# Side-chain chemistry at a nanobody–glutaredoxin interface

The site on glutaredoxin posed a mixed chemical problem. Aromatic rings and a proline offered nonpolar surface, but lysines, an arginine and an aspartate lay among them, so a binder had to cover the greasy patches while accommodating charges of both signs. All structures and binding outcomes here were computed, and none were measured.

Target sequence: METIDKIKQQIAENTILLYMKGSPKLPSCGFSSQASQALMACGEKFAYVDILQNPDIRAELPKYAQWPTFPQLWVEGELIGGCDIILEMFQKGELQPLIKEAAARNEGDAE

Starting nanobody: QVQLQESGGGLVQAGGSLKLSCTASGLTVSDNDMGWFRQIARKKREFVASIDGDDGFTNYLDSVKGRFIISRDDAKNTLYLQMNSLKPEDTAVYYCAAFVLYLTRDGYRAAFYWGQGTQVTVSS

Computed backbone of the complex, before any changes:
Amino acid sequence: METIDKIKQQIAENTILLYMKGSPKLPSCGFSSQASQALMACGEKFAYVDILQNPDIRAELPKYAQWPTFPQLWVEGELIGGCDIILEMFQKGELQPLIKEAAARNEGDAE
Amino acid sequence: QVQLQESGGGLVQAGGSLKLSCTASGLTVSDNDMGWFRQIARKKREFVASIDGDDGFTNYLDSVKGRFIISRDDAKNTLYLQMNSLKPEDTAVYYCAAFVLYLTRDGYRAAFYWGQGTQVTVSS
């Protein structure tokens, strides 16, 4: 499977997906630490991909997304943003409703 | 206060080379995610090249890979883009960018910082 096809599949199959350095339990950089903490505080399950353990994805995702930094939050197939957008939305109280609504739509569809 | 200043743009014939520089103040180039973006008239700004602040991992737009080389010089606090085998399609304003995480009284914030841009024009 080509790396781009793997990325498209991950984004399609996971309603809330965070590409990050490390994992939410053991993040490997400050950006990923702060972004994953904000996302965890929203209270919904999400998938993640550790790009340090997936160097093919690390090399290919920036081209596909047209954006070079990690972390990257993808919700319902759309790039929401990186650490700056995630933290801004979290501080403004905008991230949790977005995450809760996406999770609710997915549960309705998966019934 | 973070400031990024590009230089090294200009007019060059197709097949030629240019080396862009981005001198930074208010941040350390080798400690931050840095990159080059370009804007072709009436189009969105597009990613060209990046270098990771943690481990130096580089990424390139496919159409420039093998022709462009991103690098940095810690002593001069400067980011570079060596552009070889230039094509008319590379004509654009080139921007230096930094992605910075910083602590405020209200917690951590992240931001992109952009330079003013430098024009690169490649004639056929």
């Amino acid at each position: 499977m080509e790396t781009i096809d793997k990325i498209k599949q991950q984004i399609a199959e996971n309603t809330i997906l965070l590409y990050m350095k490390g994992s939410p339990k053991l993040p490997s950089c400050g950006f990923s630490s702060q972004a994953s903490q904000a996302l965890m505080a929203c209270g919904e399950k999400f998938a993640y991909v550790d790009i340090l353990q997936n160097p093919d994805i690390r090399a290919e995702l920036p081209k596909y997304a047209q954006w070079p930094t990690f972390p990257q939050l993808w919700v319902e197939g759309e790039l929401i943003g990186g650490c700056d957008i995630i933290l801004e939305m979290f501080q403004k109280g905008e991230l949790q409703p977005l995450i809760k609504e996406a999770a609710a739509r997915n549960e309705g569809d998966a019934e | 206060q973070v400031q990024l200043q590009e230089s090294g743009g200009g007019l060059v014939q197709a097949g030629g080379s240019l080396k862009l520089s981005c001198t930074a103040s208010g941040l350390t180039v080798s400690d931050n995610d840095m990159g080059w973006f370009r804007q072709i008239a009436r189009k969105k700004r597009e990613f060209v090249a990046s270098i990771d602040g943690d481990d130096g991992f580089t990424n390139y737009l496919d159409s420039v890979k093998g022709r462009f080389i991103i690098s940095r010089d810690d002593a001069k606090n400067t980011l570079y883009l060596q552009m070889n085998s230039l094509k008319p399609e590379d004509t654009a304003v080139y921007y230096c960018a930094a992605f910075v995480l910083y602590l405020t009284r209200d917690g951590y914030r992240a931001a992109f910082y952009w330079g003013q841009g430098t024009q690169v024009t490649v004639s056929s």

Residues are numbered sequentially along each chain, not by an antibody scheme. In the starting model, the binder's CDR2 aspartates faced target Lys21 and Arg58, its framework aromatics met target Trp67 and Pro68, and CDR3 covered the area around target Phe31. Each step mutated the parent, meaning the best binder so far, and was compared with it.

## Step 1: phenylalanine in place of Asp33, leucine in place of Phe112

Predicted binding verdict for the Phe33/Leu112 binder: improved. In CDR1, Asp33 had only grazed target Lys21 and Thr69, whereas phenylalanine lay against Pro68 and Thr69. In CDR3, Leu112 kept the contact with target Trp67 but gave up Thr69. A ring plausibly suited the proline better than a carboxylate did, although neither mutation was tested alone. This variant became the parent.

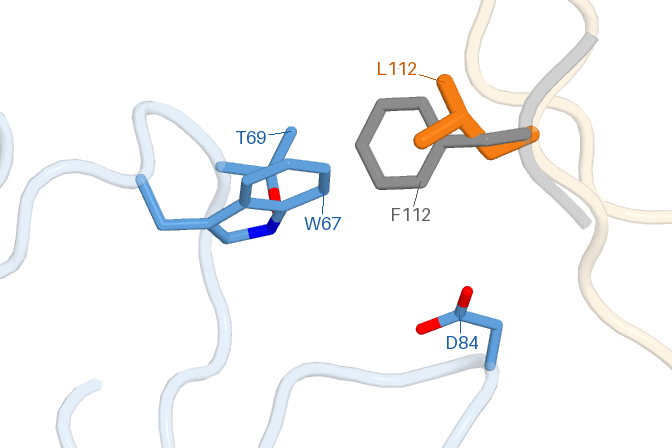
Leucine in place of Phe112 near target Trp67, Thr69 and Asp84, with the old side chain gray, the new one orange and the target's residues blue. The close-ups each come from a single predicted structure, whose polar contacts are dashed; the text follows the consensus of the predictions, so the two can differ.

## Step 2: isoleucine in place of Leu101

In the Ile101 variant, the binder's predicted hold on the target was far weaker. Leu101 in CDR3 had nestled against target Gly30, Phe31 and Gln34, but the variant could not be placed reliably. Isoleucine is similarly hydrophobic and branches closer to the backbone, which suggested that shape mattered here.

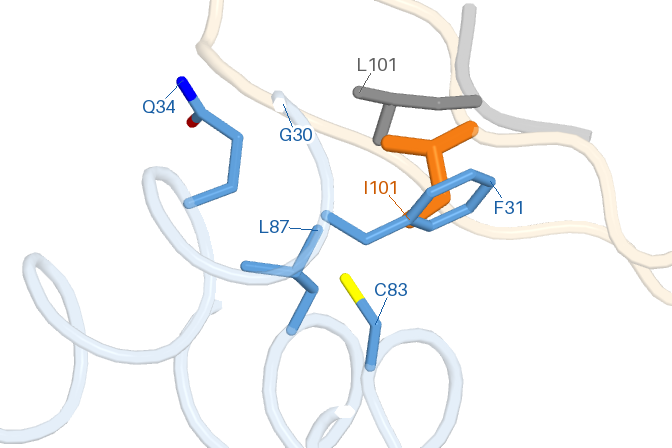
Isoleucine in place of Leu101, overlaid on the parent's pose near target Gly30, Phe31 and Gln34.

## Step 3: arginine in place of Asp54, lysine in place of Arg109

The Arg54/Lys109 variant showed greatly reduced predicted binding. Asp54 in CDR2 had formed a salt bridge with target Lys21, while Arg109 in CDR3 only brushed Leu87 and Gln91. No dependable pose emerged. Putting a positive charge opposite a lysine was the likelier cause.

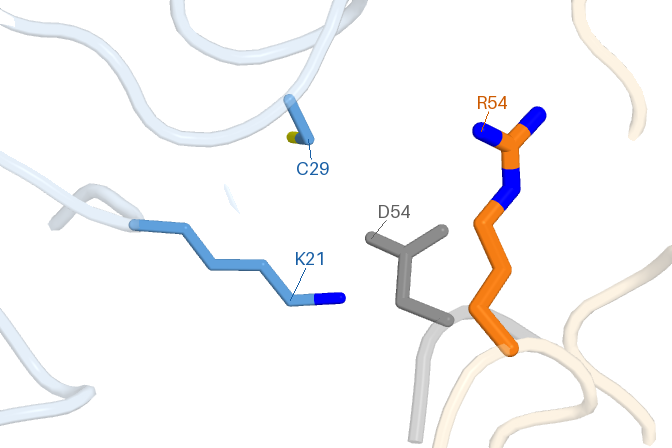
Arginine in place of Asp54 near target Lys21 and Cys29.

## Step 4: arginine in place of Leu101, serine in place of Ala111

Predicted binding verdict for the Arg101/Ser111 binder: worsened. Arginine still touched target Phe31 and hydrogen-bonded to the Phe70 backbone, but leucine's contacts with Gly30 and Gln34 were gone. Binder residue 111 had no consistent partner in either form. The new bond apparently did not repay the lost fit.

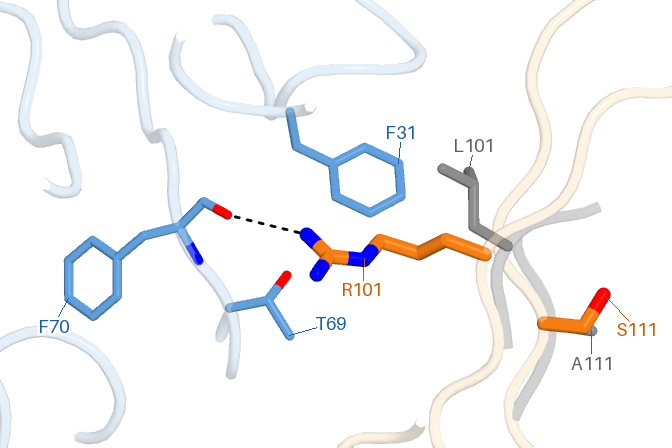
Arginine in place of Leu101 and serine in place of Ala111, with the old binder overlaid on the new pose near target Phe31, Thr69 and Phe70.

## Step 5: methionine in place of Leu112

In the Met112 variant, the binder's modelled hold was stronger. Leucine had rested on target Trp67, yet methionine only skimmed Pro68 and Thr69, so local contacts did not explain the gain. Elsewhere, binder Tyr60 gained a backbone hydrogen bond to target Lys63, and binder Asp106 bonded to target Gln91. The flexible side chain may have let the binder settle differently. Met112 was carried forward.

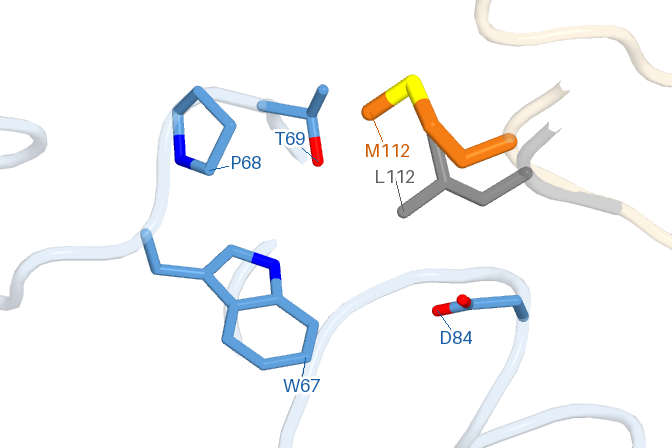
Methionine in place of Leu112 near target Trp67, Pro68 and Thr69.

## Step 6: tyrosine in place of Leu101

The Tyr101 variant showed much poorer predicted binding. Tyrosine kept target Phe31 but traded Gly30 and Gln34 for Cys83 and Asp84. The binder shifted, and its framework residues Phe37 and Phe47 left target Pro68. The ring probably could not fit where leucine had.

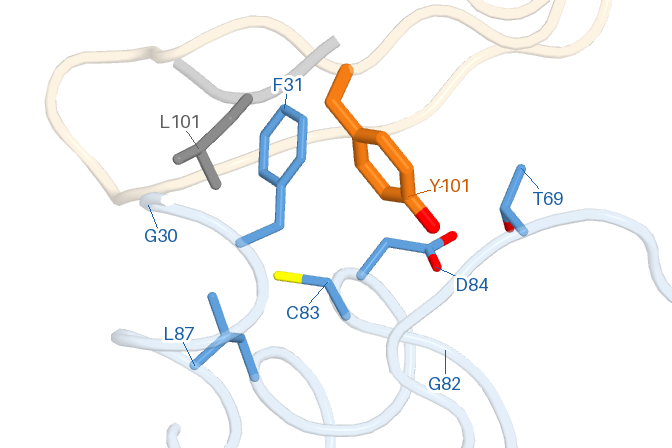
Tyrosine in place of Leu101 near target Gly30, Phe31, Cys83 and Asp84.

## Step 7: aspartate in place of Phe33, glutamate in place of Phe99

Predicted binding verdict for the Asp33/Glu99 binder: greatly worsened. Asp33 kept target Thr69 but lost Pro68. In CDR3, Glu99 retained target Phe31 and Thr69, hydrogen-bonding to the latter, but lost phenylalanine's contacts with Cys83 and Asp84. Its charge also sat close to Asp84. Either lost packing or repulsion could have contributed.

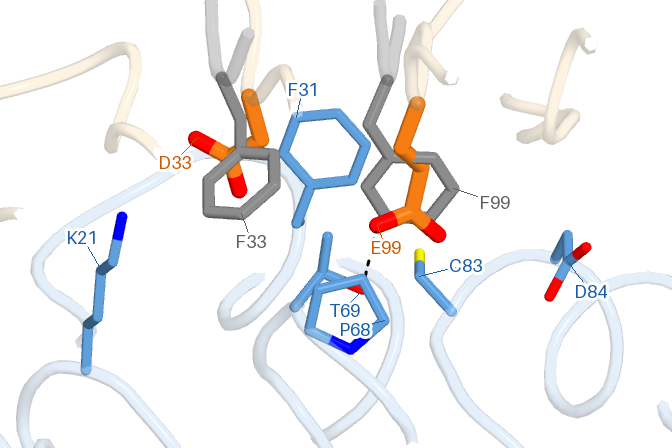
Glutamate in place of Phe99 and aspartate in place of Phe33 near target Phe31, Pro68, Thr69 and Asp84.

## Step 8: tryptophan in place of Phe33, lysine in place of Tyr108

In the Trp33/Lys108 variant, the predicted hold was much weaker. Tryptophan still covered target Pro68 and Thr69, while Lys108 in CDR3 kept Gln34 and added a backbone hydrogen bond to Gln91. However, binder Phe47 lost target Pro68. The larger ring may have crowded that proline, but the mutations' effects could not be separated.

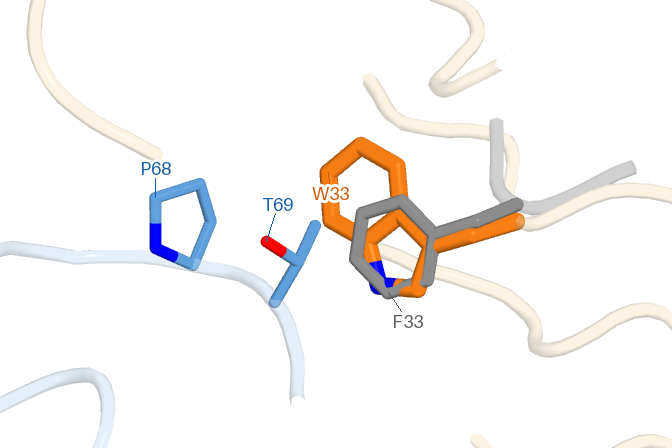
Tryptophan in place of Phe33 beside target Pro68 and Thr69.

## Step 9: glycine in place of Asp55, glutamate in place of Tyr108

The Gly55/Glu108 variant showed sharply reduced predicted binding. Its placement was uncertain. The mutations removed both a CDR2 salt bridge to target Arg58 and a ring lying against target Gln34, and either loss might have mattered.

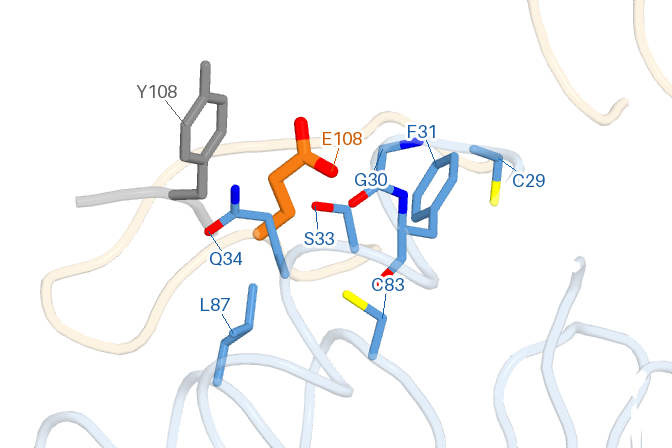
Glutamate in place of Tyr108, overlaid on the parent's pose near target Phe31, Gln34 and Leu87.

## Step 10: tyrosine in place of Asp106

Predicted binding verdict for the Tyr106 binder: much worsened. Asp106 in CDR3 had touched and hydrogen-bonded to target Gln91, which tyrosine scarcely reached. Binder Phe99 also lost target Phe31, Cys83 and Asp84, suggesting a disturbance that spread along the loop.

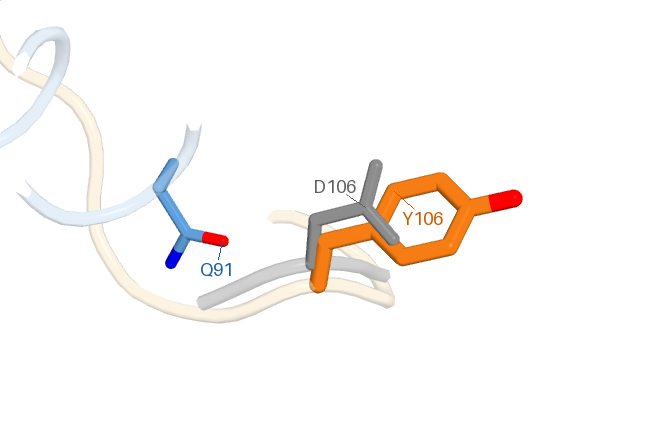
Tyrosine in place of Asp106 near target Gln91.

## Step 11: alanine in place of Phe33, aspartate in place of Tyr108

In the Ala33/Asp108 variant, the computed hold was far weaker. The rings that had met target Pro68, Thr69 and Gln34 were gone, and no convincing complex formed. Both replacements were probably too small to cover those surfaces.

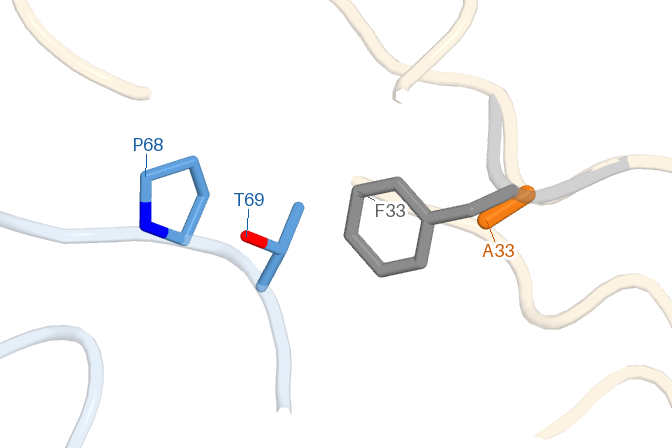
Alanine in place of Phe33, overlaid on the parent's pose beside target Pro68 and Thr69.

## Step 12: tyrosine in place of Phe33, tyrosine in place of Asn59

The Tyr33/Tyr59 variant showed greatly reduced predicted binding. Tyr33 hydrogen-bonded to target Lys21 but left Pro68. In CDR2, residue 59 exchanged its hydrogen bond to the target's Ala59 backbone for one to Arg58, and also reached Pro62 and Pro68. Meanwhile, binder Phe99 lost target Phe31 and Cys83, so the new contacts may have come at CDR3's expense.

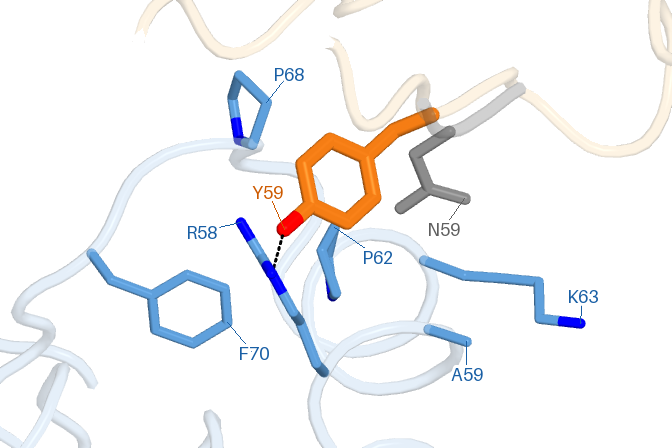
Tyrosine in place of Asn59 near target Arg58, Ala59, Pro62 and Pro68.

## Step 13: glutamate in place of Leu101, serine in place of Asp106

Predicted binding verdict for the Glu101/Ser106 binder: severely worsened. The parent had met target Gly30, Phe31, Gln34 and Gln91 through these positions, but the variant had no trustworthy pose. Burying a carboxylate beside Phe31 was probably costly, though Ser106 may have contributed.

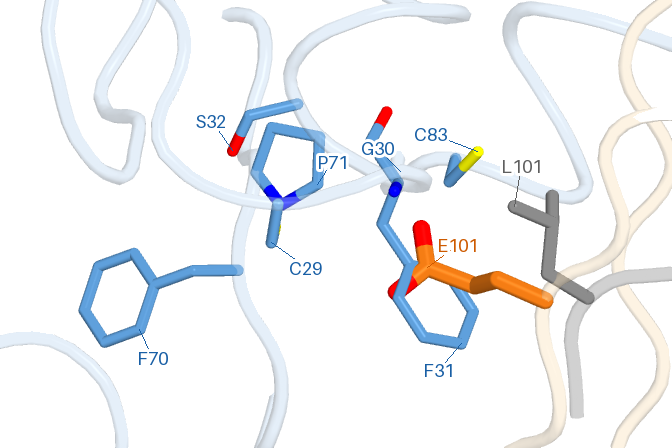
Glutamate in place of Leu101, overlaid on the parent's pose near target Gly30, Phe31 and Phe70.

## Step 14: serine in place of Asp54, phenylalanine in place of Asp106

In the Ser54/Phe106 variant, the predicted hold was weaker. Serine reduced the salt bridge with target Lys21 to a hydrogen bond, and Phe106 lost touch with target Gln91. Keeping a polar partner for the lysine may have limited the damage.

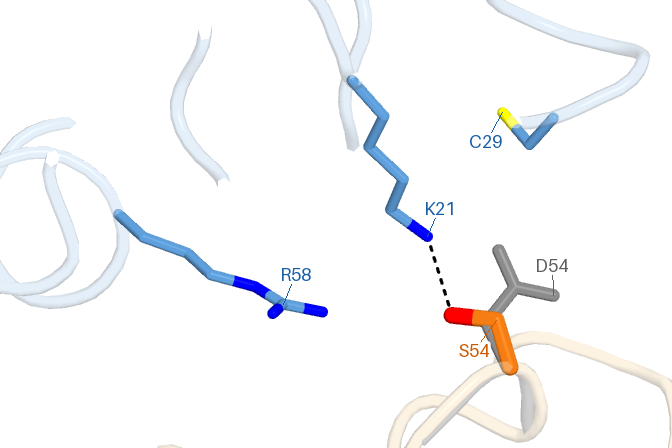
Serine in place of Asp54 near target Lys21 and Arg58.

## Step 15: asparagine in place of Phe33, glutamate in place of Phe57

The Asn33/Glu57 variant showed far poorer modelled binding. Phe33 had covered target Pro68 and Thr69, and Phe57 in CDR2 had lain along target Arg58 and Ala59. With both rings replaced, the pose was unresolved. Any attraction between glutamate and the arginine apparently could not compensate.

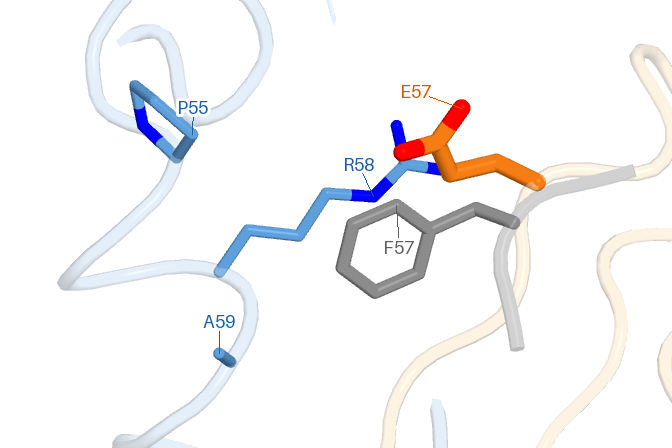
Glutamate in place of Phe57 near target Pro55, Arg58 and Ala59.

## Step 16: serine in place of Ala110

Predicted binding verdict for the Ser110 binder: greatly worsened. Ala110 in CDR3 had tucked against target Phe31, Cys83 and Asp84. Serine hydrogen-bonded to Asp84 but left the other two, and the binder shifted, taking its Phe37 and Phe47 off target Pro68. Satisfying the hydroxyl seemed to cost the surrounding fit.

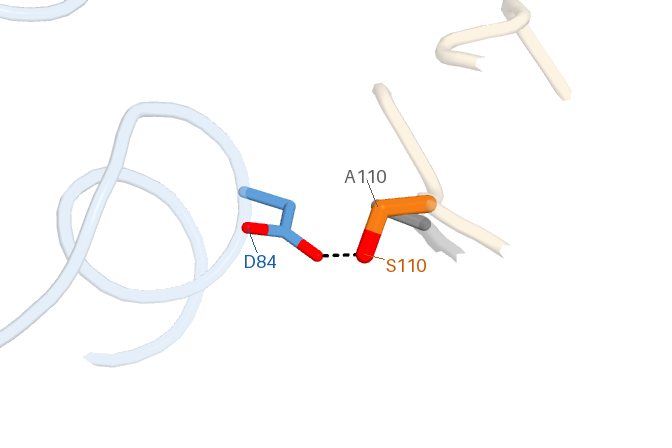
Serine in place of Ala110 beside target Asp84, with the old binder overlaid on the new pose.

## Step 17: serine in place of Asp55

In the Ser55 variant, the predicted hold was much weaker. The carboxylate that had paired with target Arg58 was gone, and the binder could not be positioned with confidence. This lone mutation suggested that the arginine needed a charged partner here.

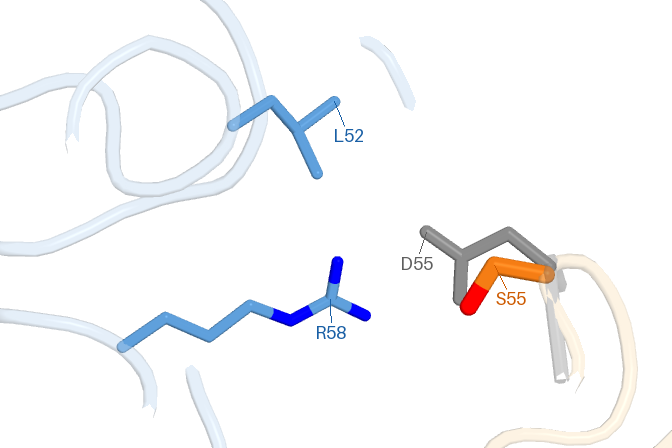
Serine in place of Asp55, overlaid on the parent's pose near target Leu52 and Arg58.

## Step 18: histidine in place of Asp106, serine in place of Arg109

The His106/Ser109 variant showed steeply reduced predicted binding. His106 made a backbone hydrogen bond to target Gln91, and Ser109 only brushed Leu87. Deeper in the interface, binder Phe99 lost target Cys83 and binder Leu101 lost target Gln34. These peripheral positions may have helped to shape CDR3.

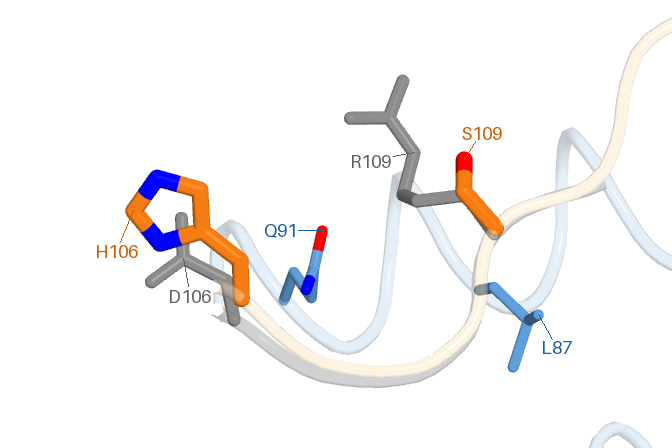
Histidine in place of Asp106 and serine in place of Arg109 near target Leu87 and Gln91.

## Step 19: valine in place of Ser50, glutamate in place of Phe99

Predicted binding verdict for the Val50/Glu99 binder: improved. Ser50 in CDR2 had lacked a steady partner, whereas valine sat against target Pro68. Glu99 kept target Phe31 and Thr69 but relinquished Cys83 and Asp84. Binder Phe37 gained target Trp67, and binder Phe47 gained target Pro62 and Lys63, although the Asp106 bond to target Gln91 disappeared.

Glu99 had also appeared in step 7, so it was not harmful in every setting. Here Phe33 remained, and no close approach to the target's Asp84 charge was seen. Fuller coverage of Pro68 was a plausible source of the gain, but neither mutation was isolated. Both were kept.

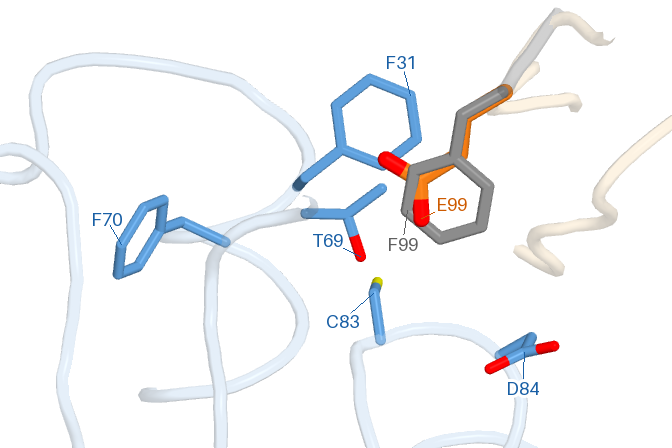
Glutamate in place of Phe99 near target Phe31, Thr69, Cys83 and Asp84.

## The best design and what the target favored

The step 19 variant, carrying Phe33, Val50, Glu99 and Met112, was best overall. It had a confidently modelled interface and was predicted to bind far better than the starting nanobody.

Final sequence: QVQLQESGGGLVQAGGSLKLSCTASGLTVSDNFMGWFRQIARKKREFVAVIDGDDGFTNYLDSVKGRFIISRDDAKNTLYLQMNSLKPEDTAVYYCAAEVLYLTRDGYRAAMYWGQGTQVTVSS

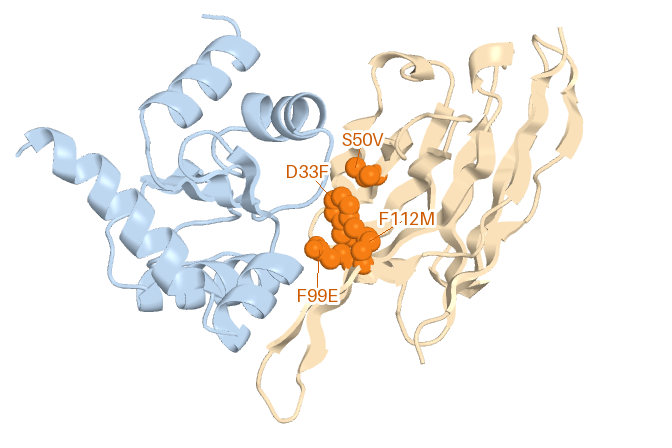
The final complex, with the target pale blue, the binder pale orange and side chains that differ from the start as orange spheres.

The predictions favored nonpolar coverage of target Trp67 and Pro68, supplied by binder Phe33, Phe37, Phe47, Val50, Met112 and Trp114. Around target Phe31 they favored a precise fit, with leucine at binder position 101 and alanine at 110. Glutamate was tolerated at 99 alongside Phe33 and Val50.

Target Lys21 and Arg58 were best matched by binder aspartates 52, 54 and 55, with the clearest evidence for Asp55. The models also favored keeping binder Phe57, Asp106 and Tyr108, though the rings were changed only alongside other mutations and Asp106 may have mattered mainly for loop shape. They disfavored removing CDR2's negative charges, reshaping Leu101, and adding hydrogen bonds at the cost of close nonpolar packing.